# Designing a minibinder against a helix-turn-helix transcriptional regulator

The target is a helix-turn-helix transcriptional regulator.

Target sequence: MDNRLKELRKQNGISLKKLSQKLNELYGVTVSDSQLSYYENGKRSPRNGKVWIYLATFFNVPVGYLLGYQDDQKVYDSRSSPHSQKNLDFLKDIEEVKKIKTDTLIALEFIEHICSRLSQYEVVKPDSYASDIENILDTLLDFLSDLERIEDSLTK

Starting binder sequence: MSEEERRILKRRFFSILAEIMFFLYKHLGFDVEEVYEFFKERFGDYFTEEELEEIKRLFLELIEERR

Predicted structure:
């Protein structure tokens, strides 16, 4: 999913340079307008995920909305900062699930590589390992499906 | 997610990686260290050393269980 940083920035009528200045003035955060341009265009993710928290706080939206995981932008109570801890918890959960999904896809690619290597051995016939490969693939695909369900439940 | 749910999720994934390592052990005829080095060549940059050690431990448990 694409993030909503550009959309929110334009809705607030604020330049990348002014946003960079505001983040520094309000939160003591150093993020250049070039870095913000990369983030809003989906070209890079910040090394410090807390940048998304500060941006979400600045625009008064949940971090899940900013990152495109949620459609409801109205959850901020101005007297309280439980959304900041909730945003941190949400970011941790999403980052963990996304990392595990990526690594699961890499594991699927690794299985394809192993199958290619095994097909090159004259004495190792596909039916000698096919059941084991199918079991691993089924397990990986079931796990990926569960990860997608967990990701969906985080975006409610 | 609770911390317990995170641990369970990671352990499920590490168990699947251990199954892949056991597949290599069974079908490629590598010994334990050869499988681990082949696995690390692909996945070493994605995990901490502590995580790699946990995955190896799960792999060794599968070898013992299926001896």

All structures and binding effects here are computed, and it would take experiments to confirm them.

## The nonpolar face of helix 1 and its edges

If the binder takes on valine in place of both Ile20 and Leu28, its predicted engagement with the target is severely impaired. Val28 still meets target Leu118, but Val20 keeps only target Phe110 and Ile111, falling short of Ile136. That lost reach may be the cost, though valine also suits a helix poorly and the two substitutions cannot be separated. The starting binder remains the template, the best design so far and the one on which substitutions are made.

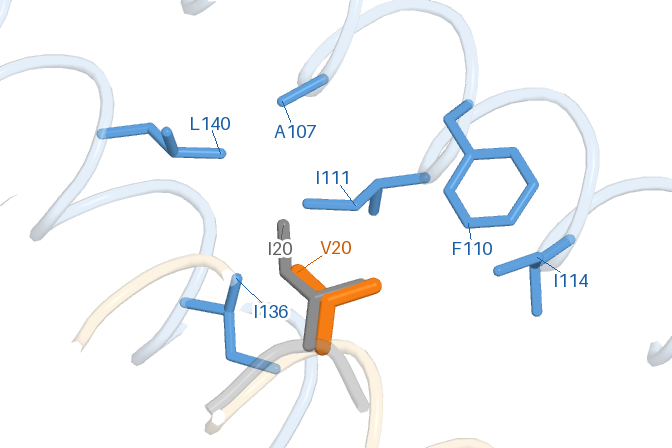
Valine (orange) in place of binder Ile20 (gray), with target residues including Phe110, Ile111 and Ile136 in blue. Throughout, dashed lines are the polar contacts of just the one model drawn; the discussion ignores those that don't recur across predictions.

A design with tyrosine in place of Leu9 and isoleucine in place of Leu24 is expected to come out far behind the template. Binder Leu9 normally nestles among target Ile100, Phe143, Leu147 and Ile150, while Leu24 lies against target Phe110 and Ile114. The new binder cannot be placed reliably, so crowding by the tyrosine is only a guess.

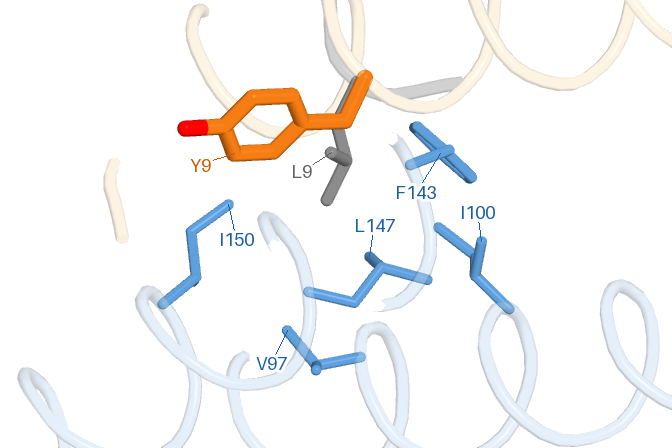
Tyrosine in place of binder Leu9, overlaid on the template's pose near target Ile100, Phe143, Leu147 and Ile150.

Carrying threonine in place of Met1 and phenylalanine in place of His27, the binder is greatly impaired in modelled binding. In the template, Met1 rests on target Asp93, and His27 touches target Tyr129 while hydrogen-bonding to Asp132. Phenylalanine cannot make that bond, but without a trustworthy model of the complex, either substitution could be responsible.

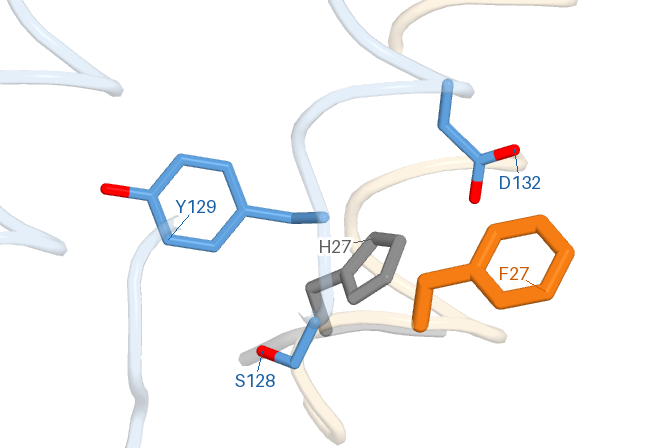
Phenylalanine in place of binder His27, overlaid on the template's pose beside target Ser128, Tyr129 and Asp132.

## The end of helix 2 and the patch around target Phe143

With tyrosine in place of Arg12 and methionine in place of Phe43, computed binding goes down sharply. Binder Arg12 ordinarily leans on target Phe143 and pairs with Asp146, while binder Phe43 covers target Ile106, Ala107 and Phe110. Giving up the salt bridge or the flat ring could each hurt, but the new contacts are too uncertain to interpret.

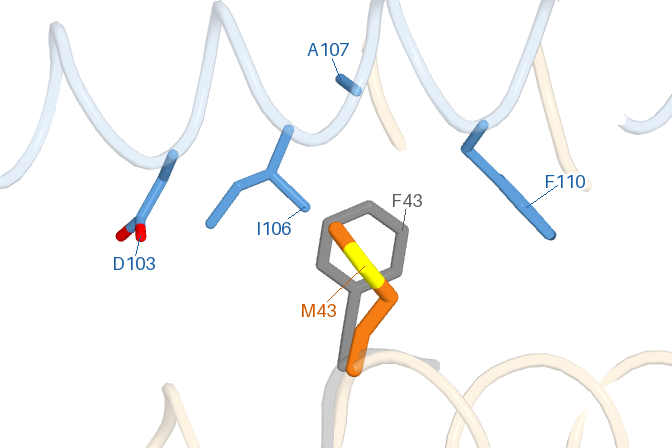
Methionine in place of binder Phe43, superimposed on the template's pose near target Ile106, Ala107 and Phe110.

If the binder takes on tyrosine in place of Phe43 alone, its engagement is predicted to be badly impaired. The ring keeps target Ile106 but leaves Ala107 and Phe110. Elsewhere, binder Ile20 loses target Ile136, and binder Tyr46 loses its backbone hydrogen bond to target Lys99. Probably the added hydroxyl fits poorly against this nonpolar patch and shifts the binder.

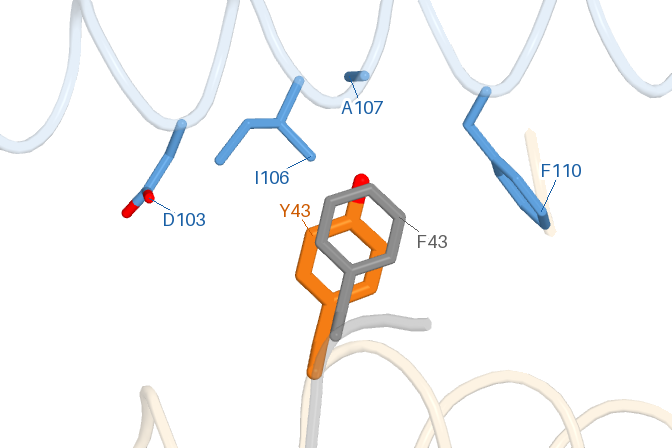
Tyrosine in place of binder Phe43, with target Asp103, Ile106, Ala107 and Phe110.

A design with lysine in place of Tyr46 is expected to come out ahead of the template. The backbone hydrogen bond to target Lys99 survives, and the packing against target Ile106 drops away, so the contacts do not explain the gain. A positive charge near target Asp103 might help, although no salt bridge appears. This design becomes the template, carrying Lys46 forward.

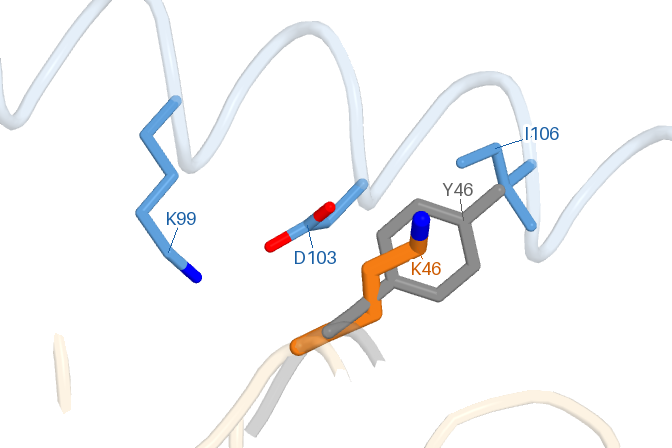
Lysine in place of binder Tyr46, with target Lys99, Asp103 and Ile106.

Carrying valine in place of Leu9 and isoleucine in place of Leu17, the binder is much weaker than the template in predicted binding. Its position on the target is unresolved. Binder Leu17 only grazes target Ala107, whereas Leu9 sits in the cluster around target Phe143, so suspicion falls on the shorter valine. Both new side chains also branch close to the backbone, which may strain helix 1.

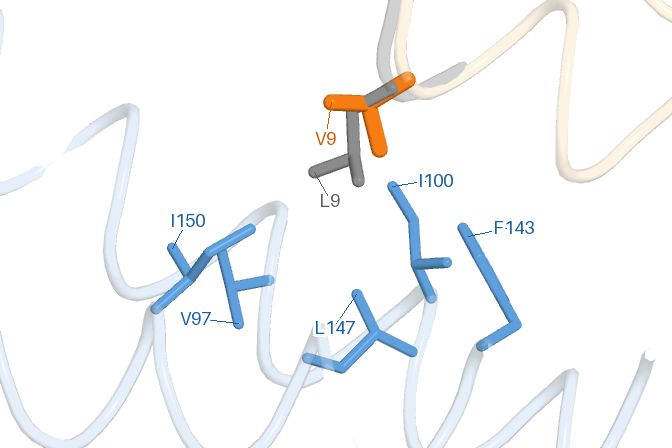
Valine in place of binder Leu9, overlaid on the template's pose among target Ile100, Phe143, Leu147 and Ile150.

## Along the target helix from Glu96 to Ile114

With valine in place of Phe38, computed binding stays about flat. The smaller side chain still reaches target Phe110, suggesting that a ring is dispensable here. Binder Lys10 stops packing against target Glu96, and binder Arg42 loses its salt bridge to target Glu109, at little apparent cost. The template keeps Phe38.

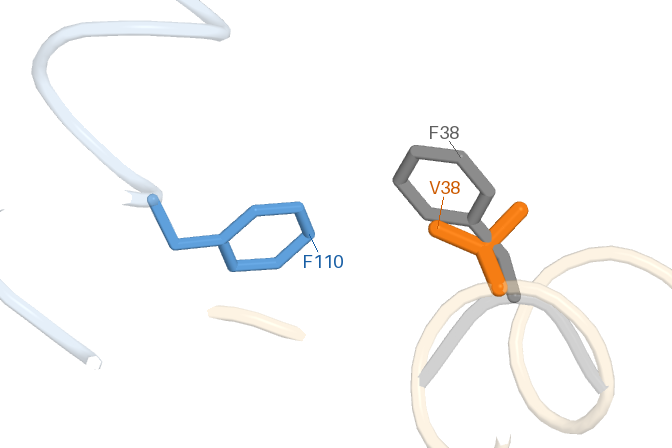
Valine in place of binder Phe38, next to target Phe110.

If the binder takes on leucine in place of Phe13, its predicted engagement is essentially preserved. Leucine retains target Asp103, Thr104 and Phe143 but lets go of Ile100. Binder Met1 picks up target Val97, while binder Lys10 and Ile20 lose packing with target Glu96 and Ile111, respectively. A smaller hydrophobe seems to do most of the ring's work, but it is not adopted.

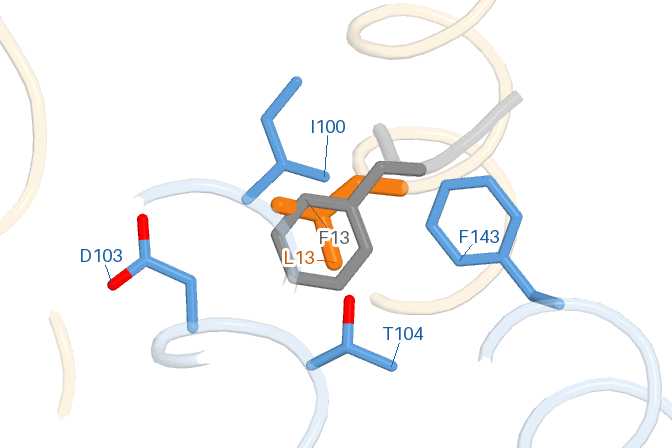
Leucine in place of binder Phe13, with target Ile100, Asp103, Thr104 and Phe143.

A design with leucine in place of Lys10 and alanine in place of Leu24 is expected to finish about level with the template. Position 10 trades its salt bridge with target Glu96 for packing against Ile100. Ala24 leaves target Phe110 and merely brushes Ile114, but binder His27, Leu28 and Phe38 gain target Leu118, Ile114 and His113, respectively. The bridge from binder Arg42 to target Glu109 breaks. Gains and losses may cancel, and neither substitution is kept.

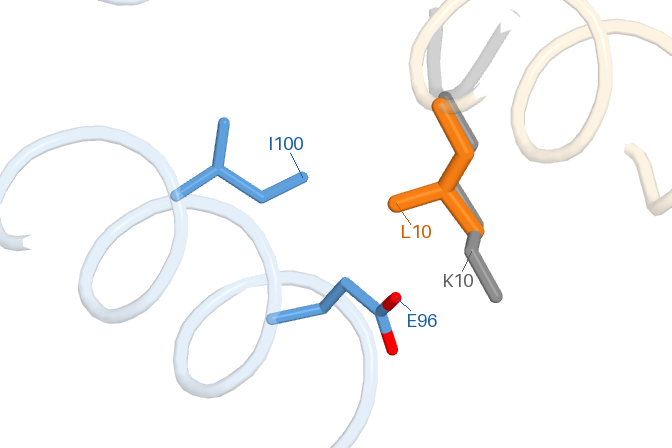
Leucine in place of binder Lys10, with target Glu96 and Ile100.

## The start of helix 1

Carrying glutamate in place of Leu9 and isoleucine in place of Phe43, the binder is severely impaired in modelled binding. No dependable arrangement of the complex emerges. Glutamate would bring a charge into the nonpolar cluster that receives Leu9, and isoleucine may not cover target Ala107 and Phe110 as the ring does. Either could account for the loss.

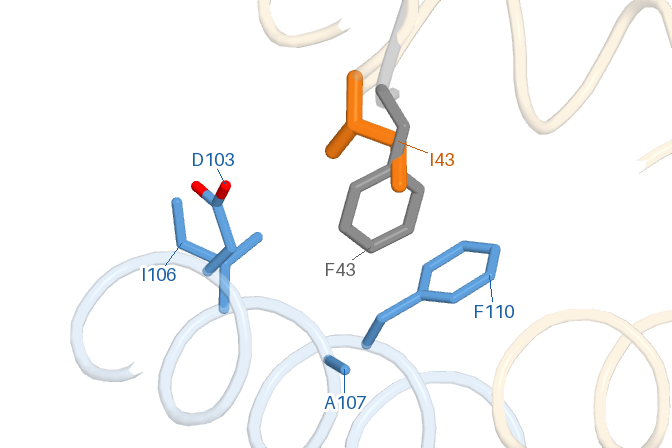
Isoleucine in place of binder Phe43, superimposed on the template's pose near target Ile106, Ala107 and Phe110.

With phenylalanine in place of Leu9 and valine in place of His27, predicted binding falls steeply. The binder's placement is again uncertain. Phenylalanine is nonpolar but may be too bulky for leucine's seat between target Ile100 and Leu147. Valine, meanwhile, cannot replace histidine's hydrogen bond to target Asp132, so size at position 9 need not be the cause.

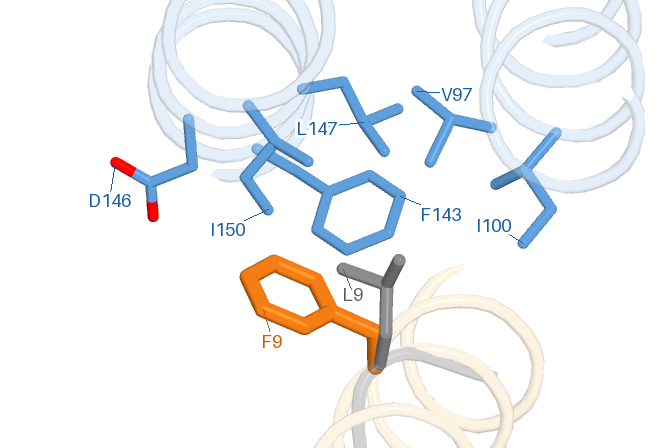
Phenylalanine in place of binder Leu9, with target Ile100, Phe143, Leu147 and Ile150.

If the binder takes on aspartate in place of Met1 and tyrosine in place of Lys10, its computed engagement is greatly impaired. Asp1 gives up methionine's packing and backbone hydrogen bond with target Asp93, and binder Arg6 loses its salt bridge to that residue. Tyr10 touches target Ile100 but offers Glu96 a hydrogen bond instead of a salt bridge. Making this end of the binder more negative plausibly suits the acidic surface poorly.

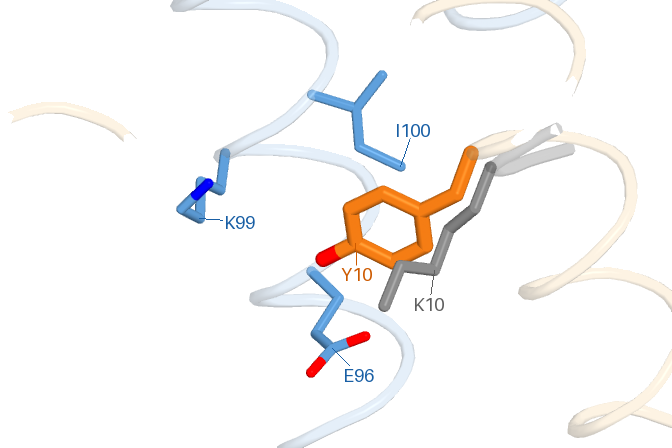
Tyrosine in place of binder Lys10, with target Glu96, Lys99 and Ile100.

A design with only glutamine in place of Leu9 is expected to come out far behind the template. It yields no reliable contacts, but it does isolate position 9. Glutamine is close to leucine in size, so the likely difficulty is burying a polar amide against target Ile100, Phe143, Leu147 and Ile150. Together with the earlier paired substitutions, this suggests a site sensitive to polarity and perhaps to shape.

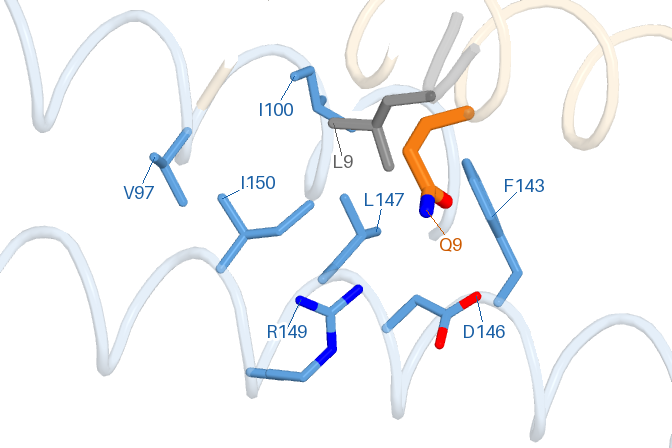
Glutamine in place of binder Leu9, with target Ile100, Phe143, Leu147 and Ile150.

## The surface around target Asp132

Carrying lysine in place of Phe23, the binder is far weaker in predicted binding. The phenylalanine spreads across target Ile114, Leu118, Tyr129, Asp132, Ile133 and Ile136. Lysine keeps only Asp132 and Ile136, forming a salt bridge with the aspartate. That pairing apparently cannot repay the cost of putting a charge into largely nonpolar surroundings.

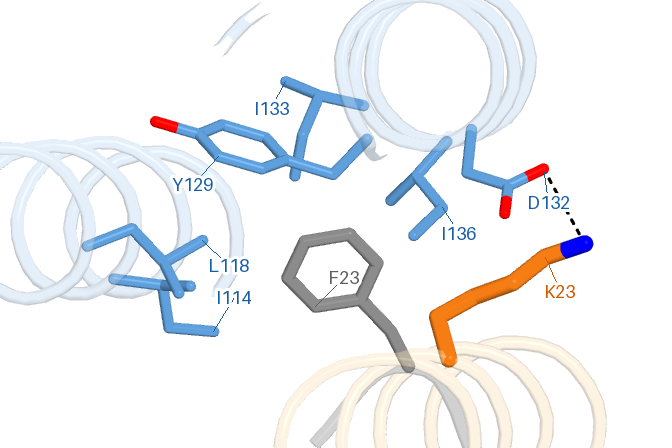
Lysine in place of binder Phe23, with target residues including Leu118, Tyr129, Asp132 and Ile136.

With serine in place of Leu24 and tyrosine in place of His27, computed binding goes up. Tyr27 preserves histidine's contact with target Tyr129 and hydrogen bond to Asp132, adds packing against Leu118, Ser128 and Asp132, and hydrogen-bonds to the Ser128 backbone. Ser24 leaves target Phe110 and hardly reaches Ile114, which binder Leu28 and Phe38 now contact; Phe38 also gains target His113.

A longer ring with a polar tip is an attractive explanation, but the small residue at 24 may help its neighbours settle closer, as alanine seems to. Neither substitution is isolated, and both enter the template.

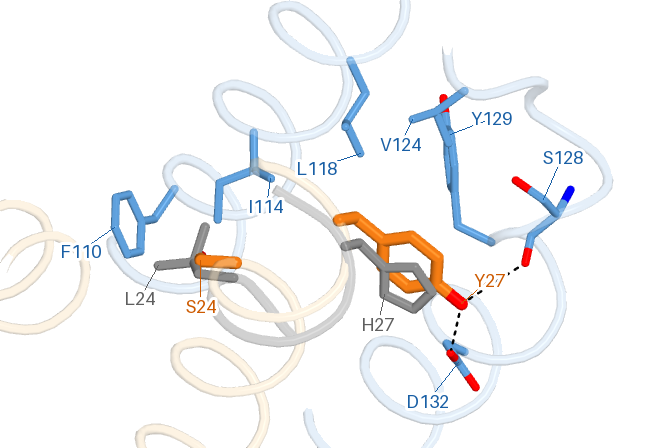
Tyrosine in place of binder His27 and serine in place of Leu24, with target residues including Ile114, Leu118, Ser128 and Asp132.

## The acidic rim and the aromatic contacts

If the binder takes on phenylalanine in place of Arg6, its predicted engagement is roughly preserved. Arginine bridges to target Asp93 and Glu96 but also sits near the like charge of target Lys92. Phenylalanine instead lies against target Asp93, Glu96 and Val97, while binder Met1 loses its packing with Asp93. New packing and relief of repulsion may offset the lost bridges. Arg6 stays in the template.

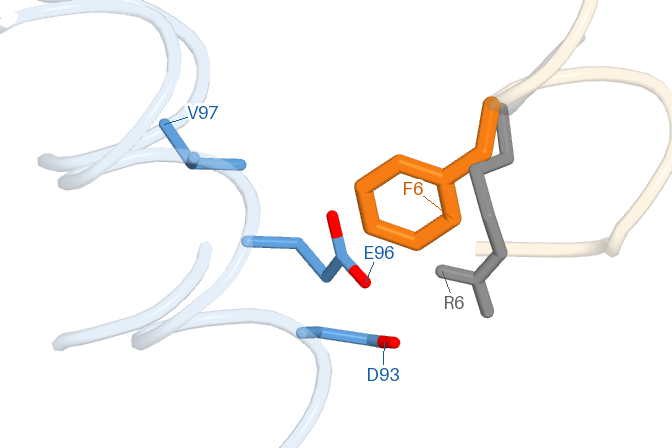
Phenylalanine in place of binder Arg6, with target Asp93, Glu96 and Val97.

A design with tyrosine in place of Phe43 and arginine in place of Lys46 is expected to come out behind the template. Tyr43 holds target Ile106 and Phe110 but exchanges Ala107 for Glu109, and Arg46 keeps target Ile106 without the backbone hydrogen bond to Lys99. Helix 1 gains packing against target Ala107 and Phe110, while binder Phe38 and Arg42 lose some of their own contacts. The hydroxyl may again be unsettling helix 2, though arginine could contribute.

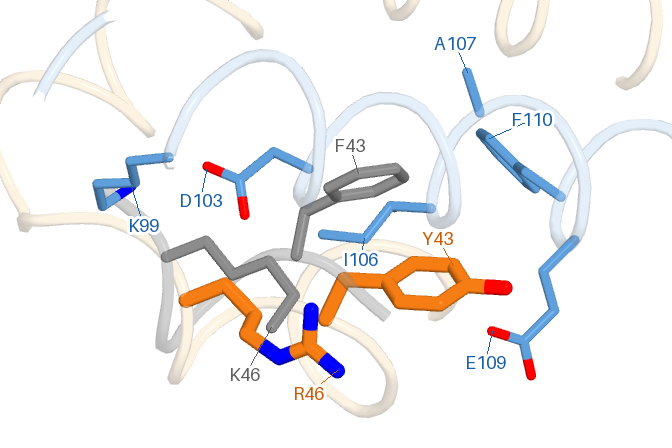
Tyrosine in place of binder Phe43 and arginine in place of Lys46, with target residues including Lys99, Ile106, Glu109 and Phe110.

Carrying valine in place of Phe23 and threonine in place of Val35, the binder is about unchanged in modelled binding. Val23 retains only target Ile136, and position 35 makes no lasting contact either way. Binder Glu19 and Phe38 gain target Ile136 and Arg117, respectively, while binder Leu28 loses target Ile114. Since the ring can go here, lysine's penalty at 23 more likely reflects its charge than lost packing, although the templates differ. Neither substitution is kept.

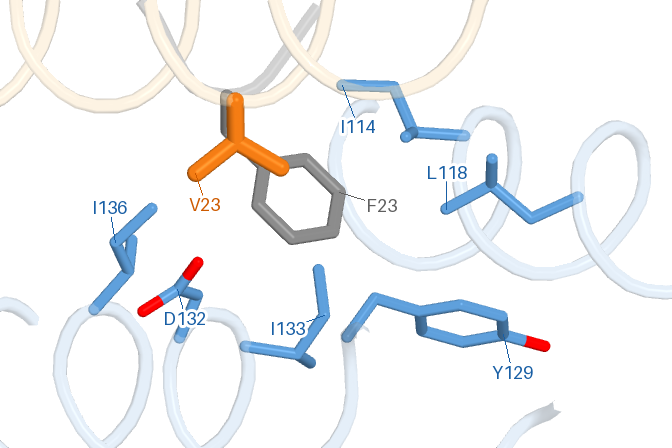
Valine in place of binder Phe23, with target residues including Ile114, Tyr129 and Ile136.

## The interface as a whole

The best design has serine in place of Leu24, tyrosine in place of His27 and lysine in place of Tyr46. It is predicted to bind far better than the starting binder, and its interface is modelled with confidence.

Final binder sequence: MSEEERRILKRRFFSILAEIMFFSYKYLGFDVEEVYEFFKERFGDKFTEEELEEIKRLFLELIEERR

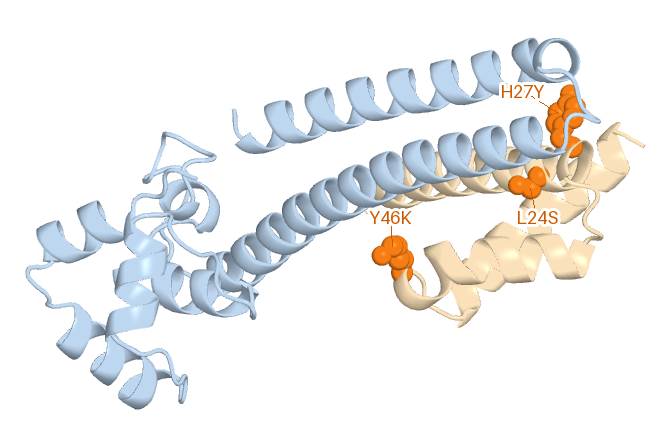
The final complex, with the target in pale blue, the binder in pale orange and the substituted side chains Ser24, Tyr27 and Lys46 as orange spheres.

The predictions favor a nonpolar stripe along binder helix 1, with leucine at 9 in the cluster around target Phe143 and probably the full reach of isoleucine at 20. Ile16 lies between them but is untested. On helix 2 they favor phenylalanine at 43, against target Ile106, Ala107 and Phe110, and lysine over tyrosine at 46. Binder positions 13, 23 and 38 accept smaller hydrophobes, so broad contact alone does not make a residue essential.

Near target Ser128 and Asp132, the preferred combination is a ring at binder position 27 that both packs and hydrogen-bonds, together with a small residue at 24. Basic binder residues complement the target's acidic edges, although nonpolar packing can stand in at 6 and apparently at 10. The predictions argue against a polar residue at 9, lysine at 23 and tyrosine at 43. Less certainly, because the evidence comes from paired substitutions, they also disfavor resizing Leu9 or making the binder's amino-terminal end more negative.